Fitting a nanobody to a bacterial DNA breaking-rejoining protein

This site on a bacterial DNA breaking-rejoining protein poses a mixed chemical problem. A cluster of positively charged arginines shares the surface with greasy isoleucines and a loop carrying both kinds of charge. A binder has to cover the hydrophobic parts while offering partners to the polar groups it shields from water.

Target sequence: MTRLFLSLVAALLAANTVLADDIRTERVRFHKGASSATVEGRIRGYESVDYLLGAREGQLMNVSMATDNRSNYFNVIAPGKTNEAMFIGSISGNQFEGTLPASGDYKIRVYLMRNAARRDEAAKYRLEMIVN

Starting nanobody: QVQLQESGGGSVQAGGSLRLSCVASGSFTTLLDVDWYRQAPGKQRELVAGITIHRDTNYGDFVKGRFTISRDNAKNTVYLQMDSLKPEDTAVYYCAAEVVLPNGEMADYWGHGTQVTVSS

The predicted pose of the binder on its target:
């Protein structure tokens, strides 16, 4: 009886969490001395991307997005929340400014509005994130 | 707990009209986008019409100007006006909606459907 079988089970569980195909996660890193970053991406249908951005309570965050699809938005999700948003782009538009309520990893979730996702629409976007 | 309730279905002769309603009720803060779908026996579910929170609309190709989607946000209601109905429009019509829950999560719901029957 070898410990390799137990390691295989643990690896399958980790692989299942990594292979959640509807959400991709990317860590945002600022260049040395910078307070901003820009990323470009594309999504289709029900795909979404979580951009992880480390920040501290009391900092001012700005997030803006340019996109080729008017149904493409982002939400801001505070540390410790899975899906509960503090900012919903499909209501408020593609510009967020706010003083941060907690320290930790913020998720900037880029997505298509559900009706556009059902139609299998696609979007190309450019996301700018600033933390002061 | 959010519910979508369709109403306004029924039987009409070809060339007739029906107005469907989709009412959203329960615990939510915002009704985002709403679509109408239809499904006939043995066929795939297909998009009929959609309307965004910003009132942008789109229609399935088969609609050809015969249907109009609209919304009344004060009543959390979306309407589908169906004119010049054809036997081919016979199907169960479903509304589907995305809402914002009181905790800030977004959630997706489907209604139970309403039957539309168009006779020759």

The structures here are predictions, and every binding outcome is computed from them, with nothing measured. Residues are numbered sequentially along each chain, without an antibody numbering scheme.

At the start, all three binding loops take part. The nanobody's CDR1 meets target I91, M113, N115 and R118, while CDR2 reaches target R70, S90, M113 and R119. CDR3 runs along target N83 to A85, covers I88 and Y111, and forms salt bridges with R114 and R118. Each design below makes one or two swaps in the best sequence so far, the working design, and is compared with it.

1. What does I51Q do in CDR2? Result: computed binding stays about level, and the working design is unchanged. Isoleucine only grazes target N115, and so does glutamine. With so little contact, trading a hydrophobic side chain for a polar one probably changes little at the interface.

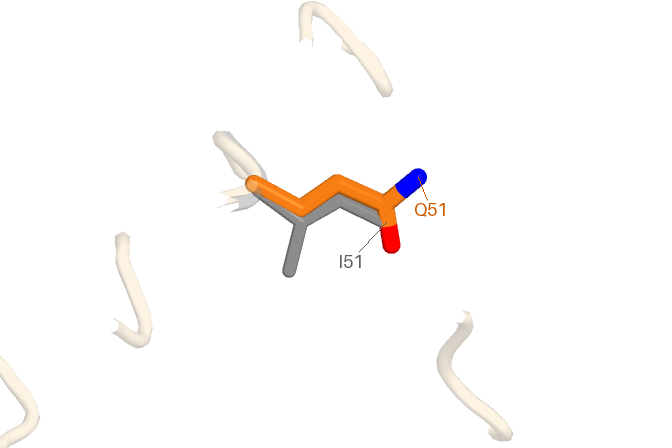
The I51Q swap, with the old side chain gray and the new one orange; target residues, blue in close-ups, are too distant to be drawn here. Only one of the repeated predictions is pictured each time, with dashes for its possible hydrogen bonds; some don't hold up in repeat predictions, and the text doesn't count them.

2. How does D33T+H54K fare across CDR1 and CDR2? Result: it comes out behind in the prediction and is dropped. Threonine rests against target M113 and N115, as aspartate does. Lysine, however, gives up histidine's hydrogen bond to the target S90 backbone and only skims the nearby surface. Binder Y37 also loses target R118, and binder G104 loses its backbone hydrogen bond with target A85. The missing bonds may explain the decline, though neither swap is tested alone.

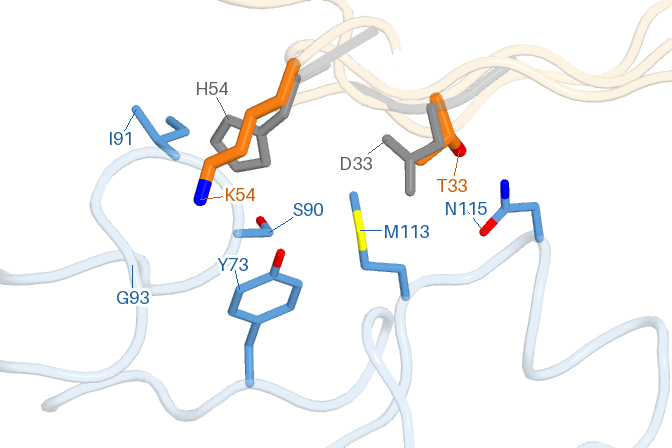
D33T+H54K, with target Y73, S90, I91, G93, M113 and N115.

3. What happens with A97Q at the base of CDR3? Result: computed binding goes down, so alanine stays. Alanine brushes target R118, whereas glutamine finds no consistent partner. Binder L32 gains contact with target M113, but the bond from binder G104 to target A85 disappears, as does the salt bridge from binder D108 to target R114. The larger side chain may disturb how the loop sits.

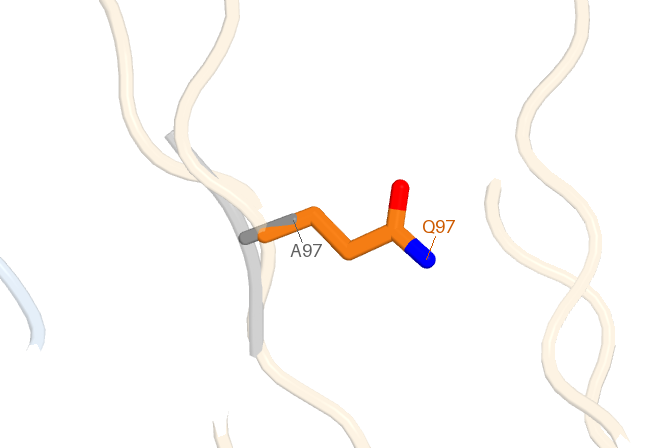
A97Q, with no target residue near enough to show.

4. Where does I51V+V100I leave the prediction? Result: far behind, and the pair is discarded. Valine at 51 loses the faint contact with target N115, while isoleucine at 100 in CDR3 keeps target I88 and also reaches I91. Binder H54 gains a hydrogen bond to the I91 backbone, but binder T30 loses I91 and G104 loses its bond to target A85. Crowding around I91 is possible, although these contacts hardly explain so large a fall.

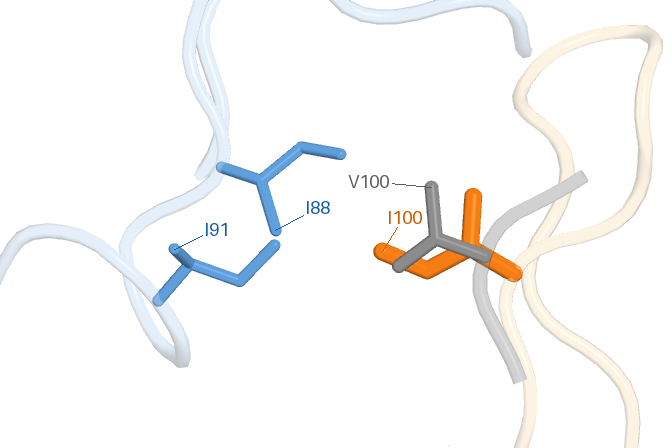
The V100I swap beside target I88 and I91.

5. What comes of G104N+M106Y in CDR3? Result: computed binding goes down sharply, and neither swap is kept. In the working design, glycine bonds to the backbone of target A85, and methionine lies against target I88 and Y111. The variant cannot be placed reliably on the target, so its contacts are unknown and the loss cannot be assigned to either swap.

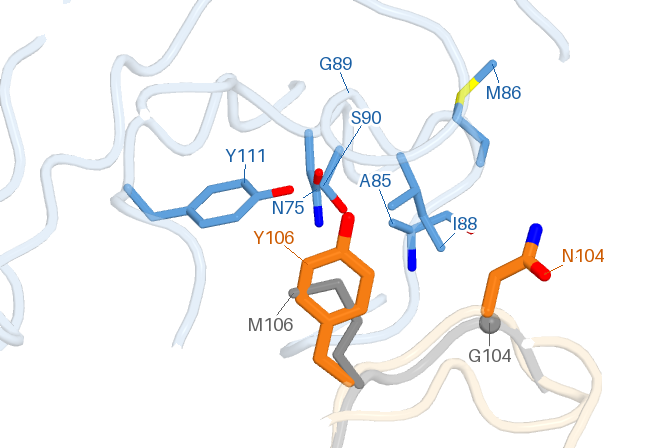
G104N+M106Y laid onto the earlier design's pose, with target N75, A85, M86, I88, G89, S90 and Y111.

6. What about two aromatic side chains in CDR3, G104W+E105Y? Result: the design comes out behind in the prediction and is set aside. Tryptophan lies against target E84 and I88 but lacks glycine's backbone bond to A85. Tyrosine keeps glutamate's contact with target N83 and trades E84 for V18. Elsewhere, binder L32 gains target M113, and binder D108 loses its salt bridge with target R114. The added hydrophobic contact apparently fails to repay the lost polar bonds.

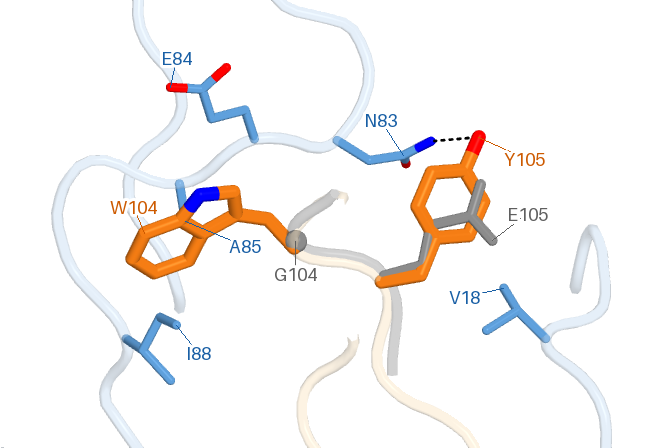
G104W+E105Y among target V18, N83, E84, A85 and I88.

7. How does E98L in CDR3 affect things? Result: computed binding goes down, and glutamate remains. Both side chains lean on target R114, but only glutamate hydrogen-bonds to its backbone. Leucine's side chain has no polar atom to offer, so the lost bond is the likeliest cause.

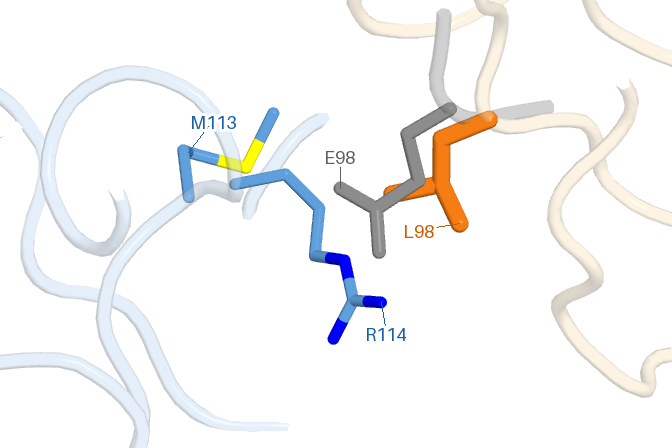
E98L, with target M113 and R114.

8. What follows from N103R in CDR3? Result: computed binding goes up, and this becomes the working design. Asparagine hardly reaches target E84, while the longer, positive arginine lies against it and forms a salt bridge. Fuller contact with E84 plausibly helps in this setting, though the swap changes reach and charge together.

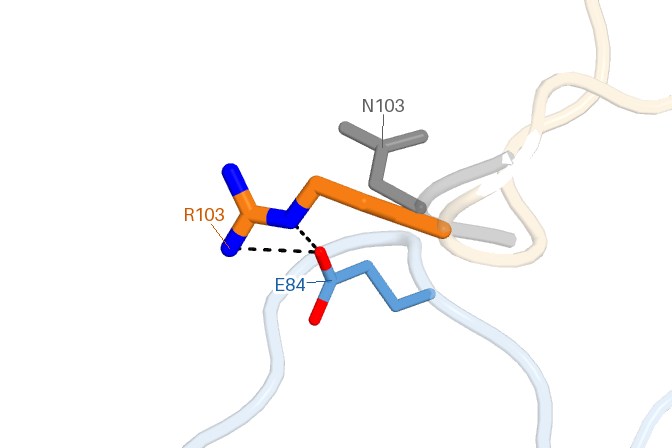
N103R next to target E84.

9. What does R103L do at the same position? Result: the prediction is about even, and arginine is retained. Leucine keeps the contact with target E84 without the salt bridge. This suggests that the charge pair is dispensable, as salt bridges often are when water competes for both partners.

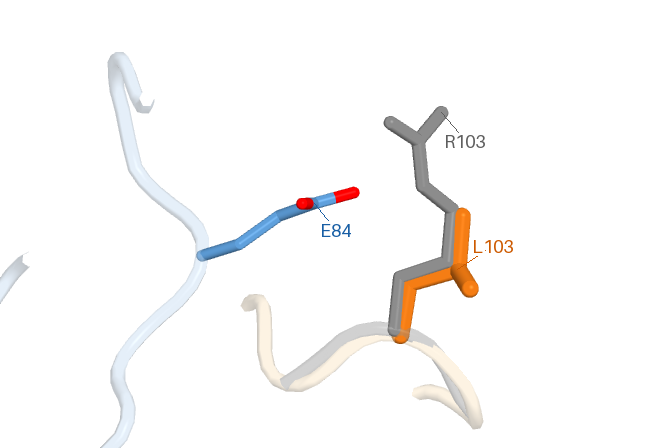
R103L next to target E84.

10. How does G104M+M106L compare in CDR3? Result: it comes out ahead in the prediction, and both swaps are carried forward. Methionine at 104 preserves the backbone hydrogen bond with target A85 and adds contact with I88. At 106, the working design's methionine meets target Y111, whereas leucine meets both Y111 and I88. The pair probably benefits from covering hydrophobic I88 with the backbone bond intact, but the credit cannot be divided.

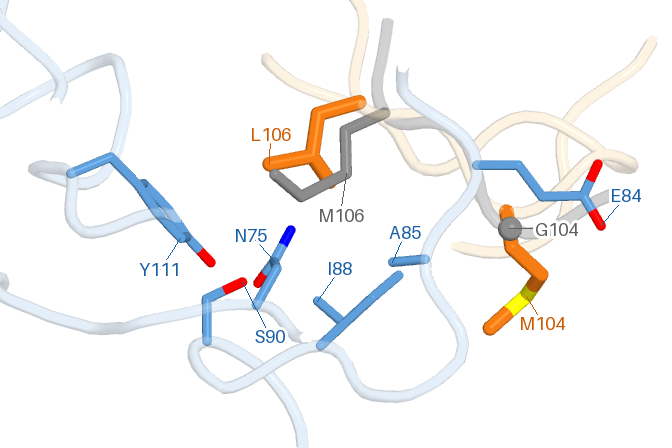
G104M+M106L, with target N75, E84, A85, I88, S90 and Y111.

11. What happens when R103N restores the original residue in this altered loop? Result: computed binding is essentially unchanged, so the working design keeps arginine. The salt bridge with target E84 gives way to a glancing contact, and binder N58 loses its hydrogen bond to target R119. Arginine's earlier advantage seems to depend on the surrounding loop, for reasons the contacts leave unclear.

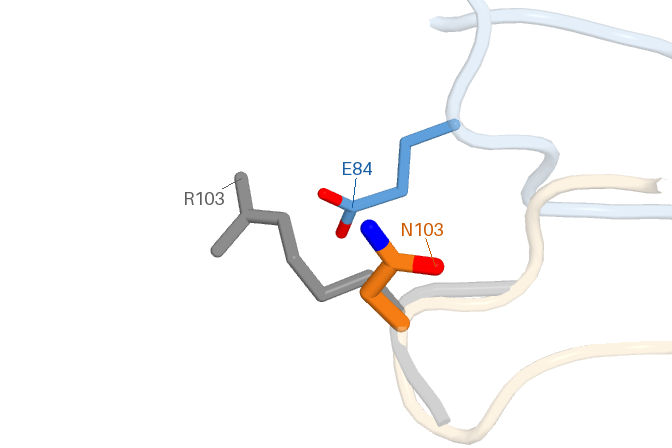
R103N beside target E84.

12. What is the effect of T52N+N58D in CDR2? Result: computed binding goes up, and both swaps join the working design. Where threonine only grazes target N115, asparagine at 52 hydrogen-bonds to it and sits against both it and M113. Position 58 gives up its hydrogen bond to target R119, as the new aspartate bonds to N115 and forms a salt bridge with R118. The pose shifts too: binder D35 gains a salt bridge with target R114, L47 meets target R118, and H54 meets target M113. Meanwhile, binder D33 and D35 leave N115, and binder Y37 leaves R118. A closer polar match to this arginine-rich helix is a reasonable explanation for the pair's gain.

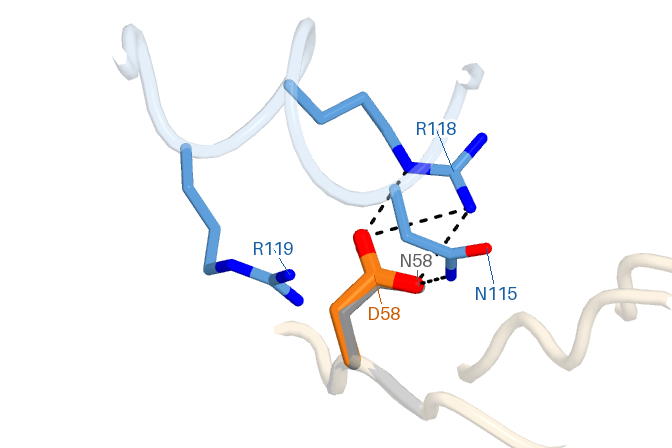
The N58D swap, with target N115, R118 and R119.

13. Does D56Y in CDR2 move the prediction? Result: it comes out about level, and aspartate stays. The salt bridge with target R119 is replaced by contact with R70 and a hydrogen bond from the binder's backbone to N115. Binder D58 and E98 gain contact with target R119 and R114, respectively. Binder D35 and R103 lose salt bridges with target R114 and E84, though R103 also escapes the like charge of target K81. The gains and losses appear to cancel.

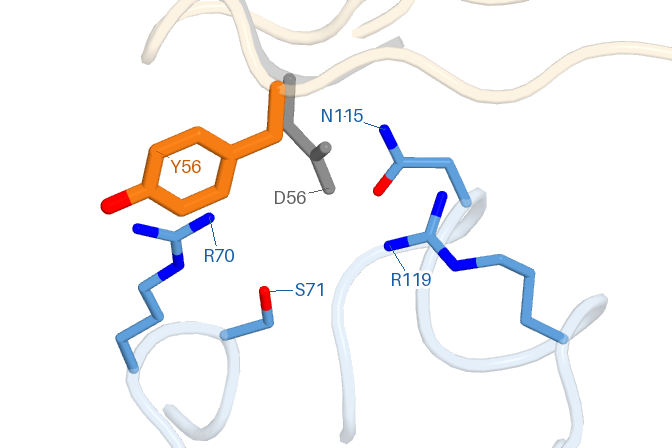
D56Y among target R70, S71, N115 and R119.

14. How does CDR3 respond to R103Y+E105P? Result: computed binding goes down, and the pair is left out. Tyrosine removes the like-charge encounter with target K81, but it forfeits the salt bridge and scarcely reaches E84. Proline meets target E84 and A85 in place of N83. Binder M104 also loses target M86 and F87, and binder N52 is no longer snug against target N115. Proline's rigid backbone may reshape the loop, although its effect cannot be separated from tyrosine's.

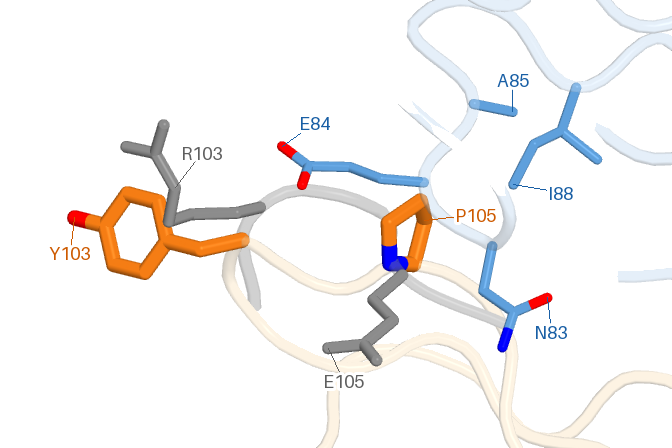
R103Y+E105P, with target N83, E84, A85 and I88.

15. What does L106Y do on its own? Result: computed binding holds about steady, and leucine is kept. Both residues cover target I88, and tyrosine exchanges leucine's backbone bond with target N83 for a hydrogen bond to N75. Binder D56 gains a backbone bond to target N115 as D58 lets go of it, and binder E98 settles against target R114 as D35 loses its salt bridge there. Binder E105 also nears the like charge of target E84. These trades seem balanced, so tyrosine at 106 need not cause the kind of fall seen in design 5.

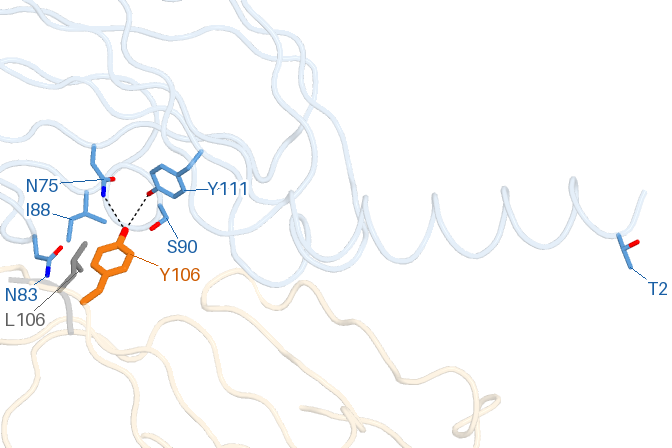
L106Y, with target T2, N75, N83, I88, S90 and Y111.

The best overall is design 12, which carries T52N+N58D+R103 in place of the original CDR2 pair and N103, together with G104M+M106L. It comes out far ahead of the starting nanobody in the prediction, and its interface is modelled with confidence.

Final sequence: QVQLQESGGGSVQAGGSLRLSCVASGSFTTLLDVDWYRQAPGKQRELVAGINIHRDTDYGDFVKGRFTISRDNAKNTVYLQMDSLKPEDTAVYYCAAEVVLPRMELADYWGHGTQVTVSS

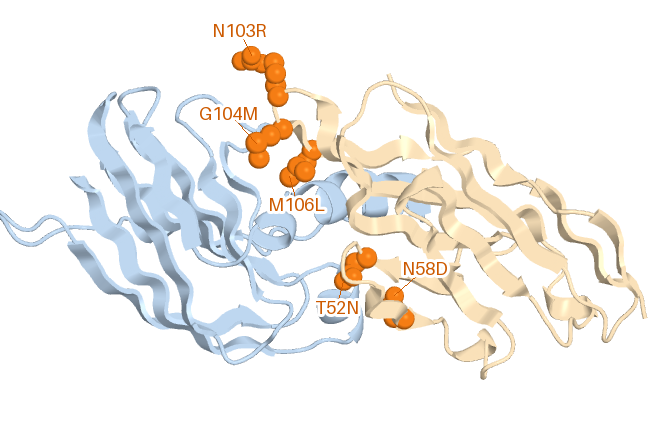
The whole final complex, with the target pale blue, the binder pale orange and the side chains that differ from the start as orange spheres.

So what does this target want from a binder? Around target R114, N115, R118 and R119, the predictions favor acidic and hydrogen-bonding side chains. Binder D35, D56, D58, E98 and D108 supply the salt bridges, and N52 bonds to target N115. The evidence for N52 and D58 applies to them as a pair, while E98 is supported by a single swap.

On the hydrophobic patch, the predictions favor nonpolar side chains that leave room for backbone pairing. Binder V100, M104 and L106 cover target I88, with the latter two bonding to the backbones of target A85 and N83. Binder T30 and L32 cover target I91, and H54 bonds to target Y73 and S90. There is some freedom at binder positions 56 and 106, which accept tyrosine, and at 103, which accepts leucine or, in the remodelled loop, asparagine.

The predictions argue against glutamine at binder position 97 and leucine at 98. They also disfavor D33T+H54K, I51V+V100I, G104N+M106Y, G104W+E105Y and R103Y+E105P, each judged only as a pair. The most frequent warning sign is loss of the backbone hydrogen bond between binder position 104 and target A85, so the modelled preference is for added contact that leaves this bond in place.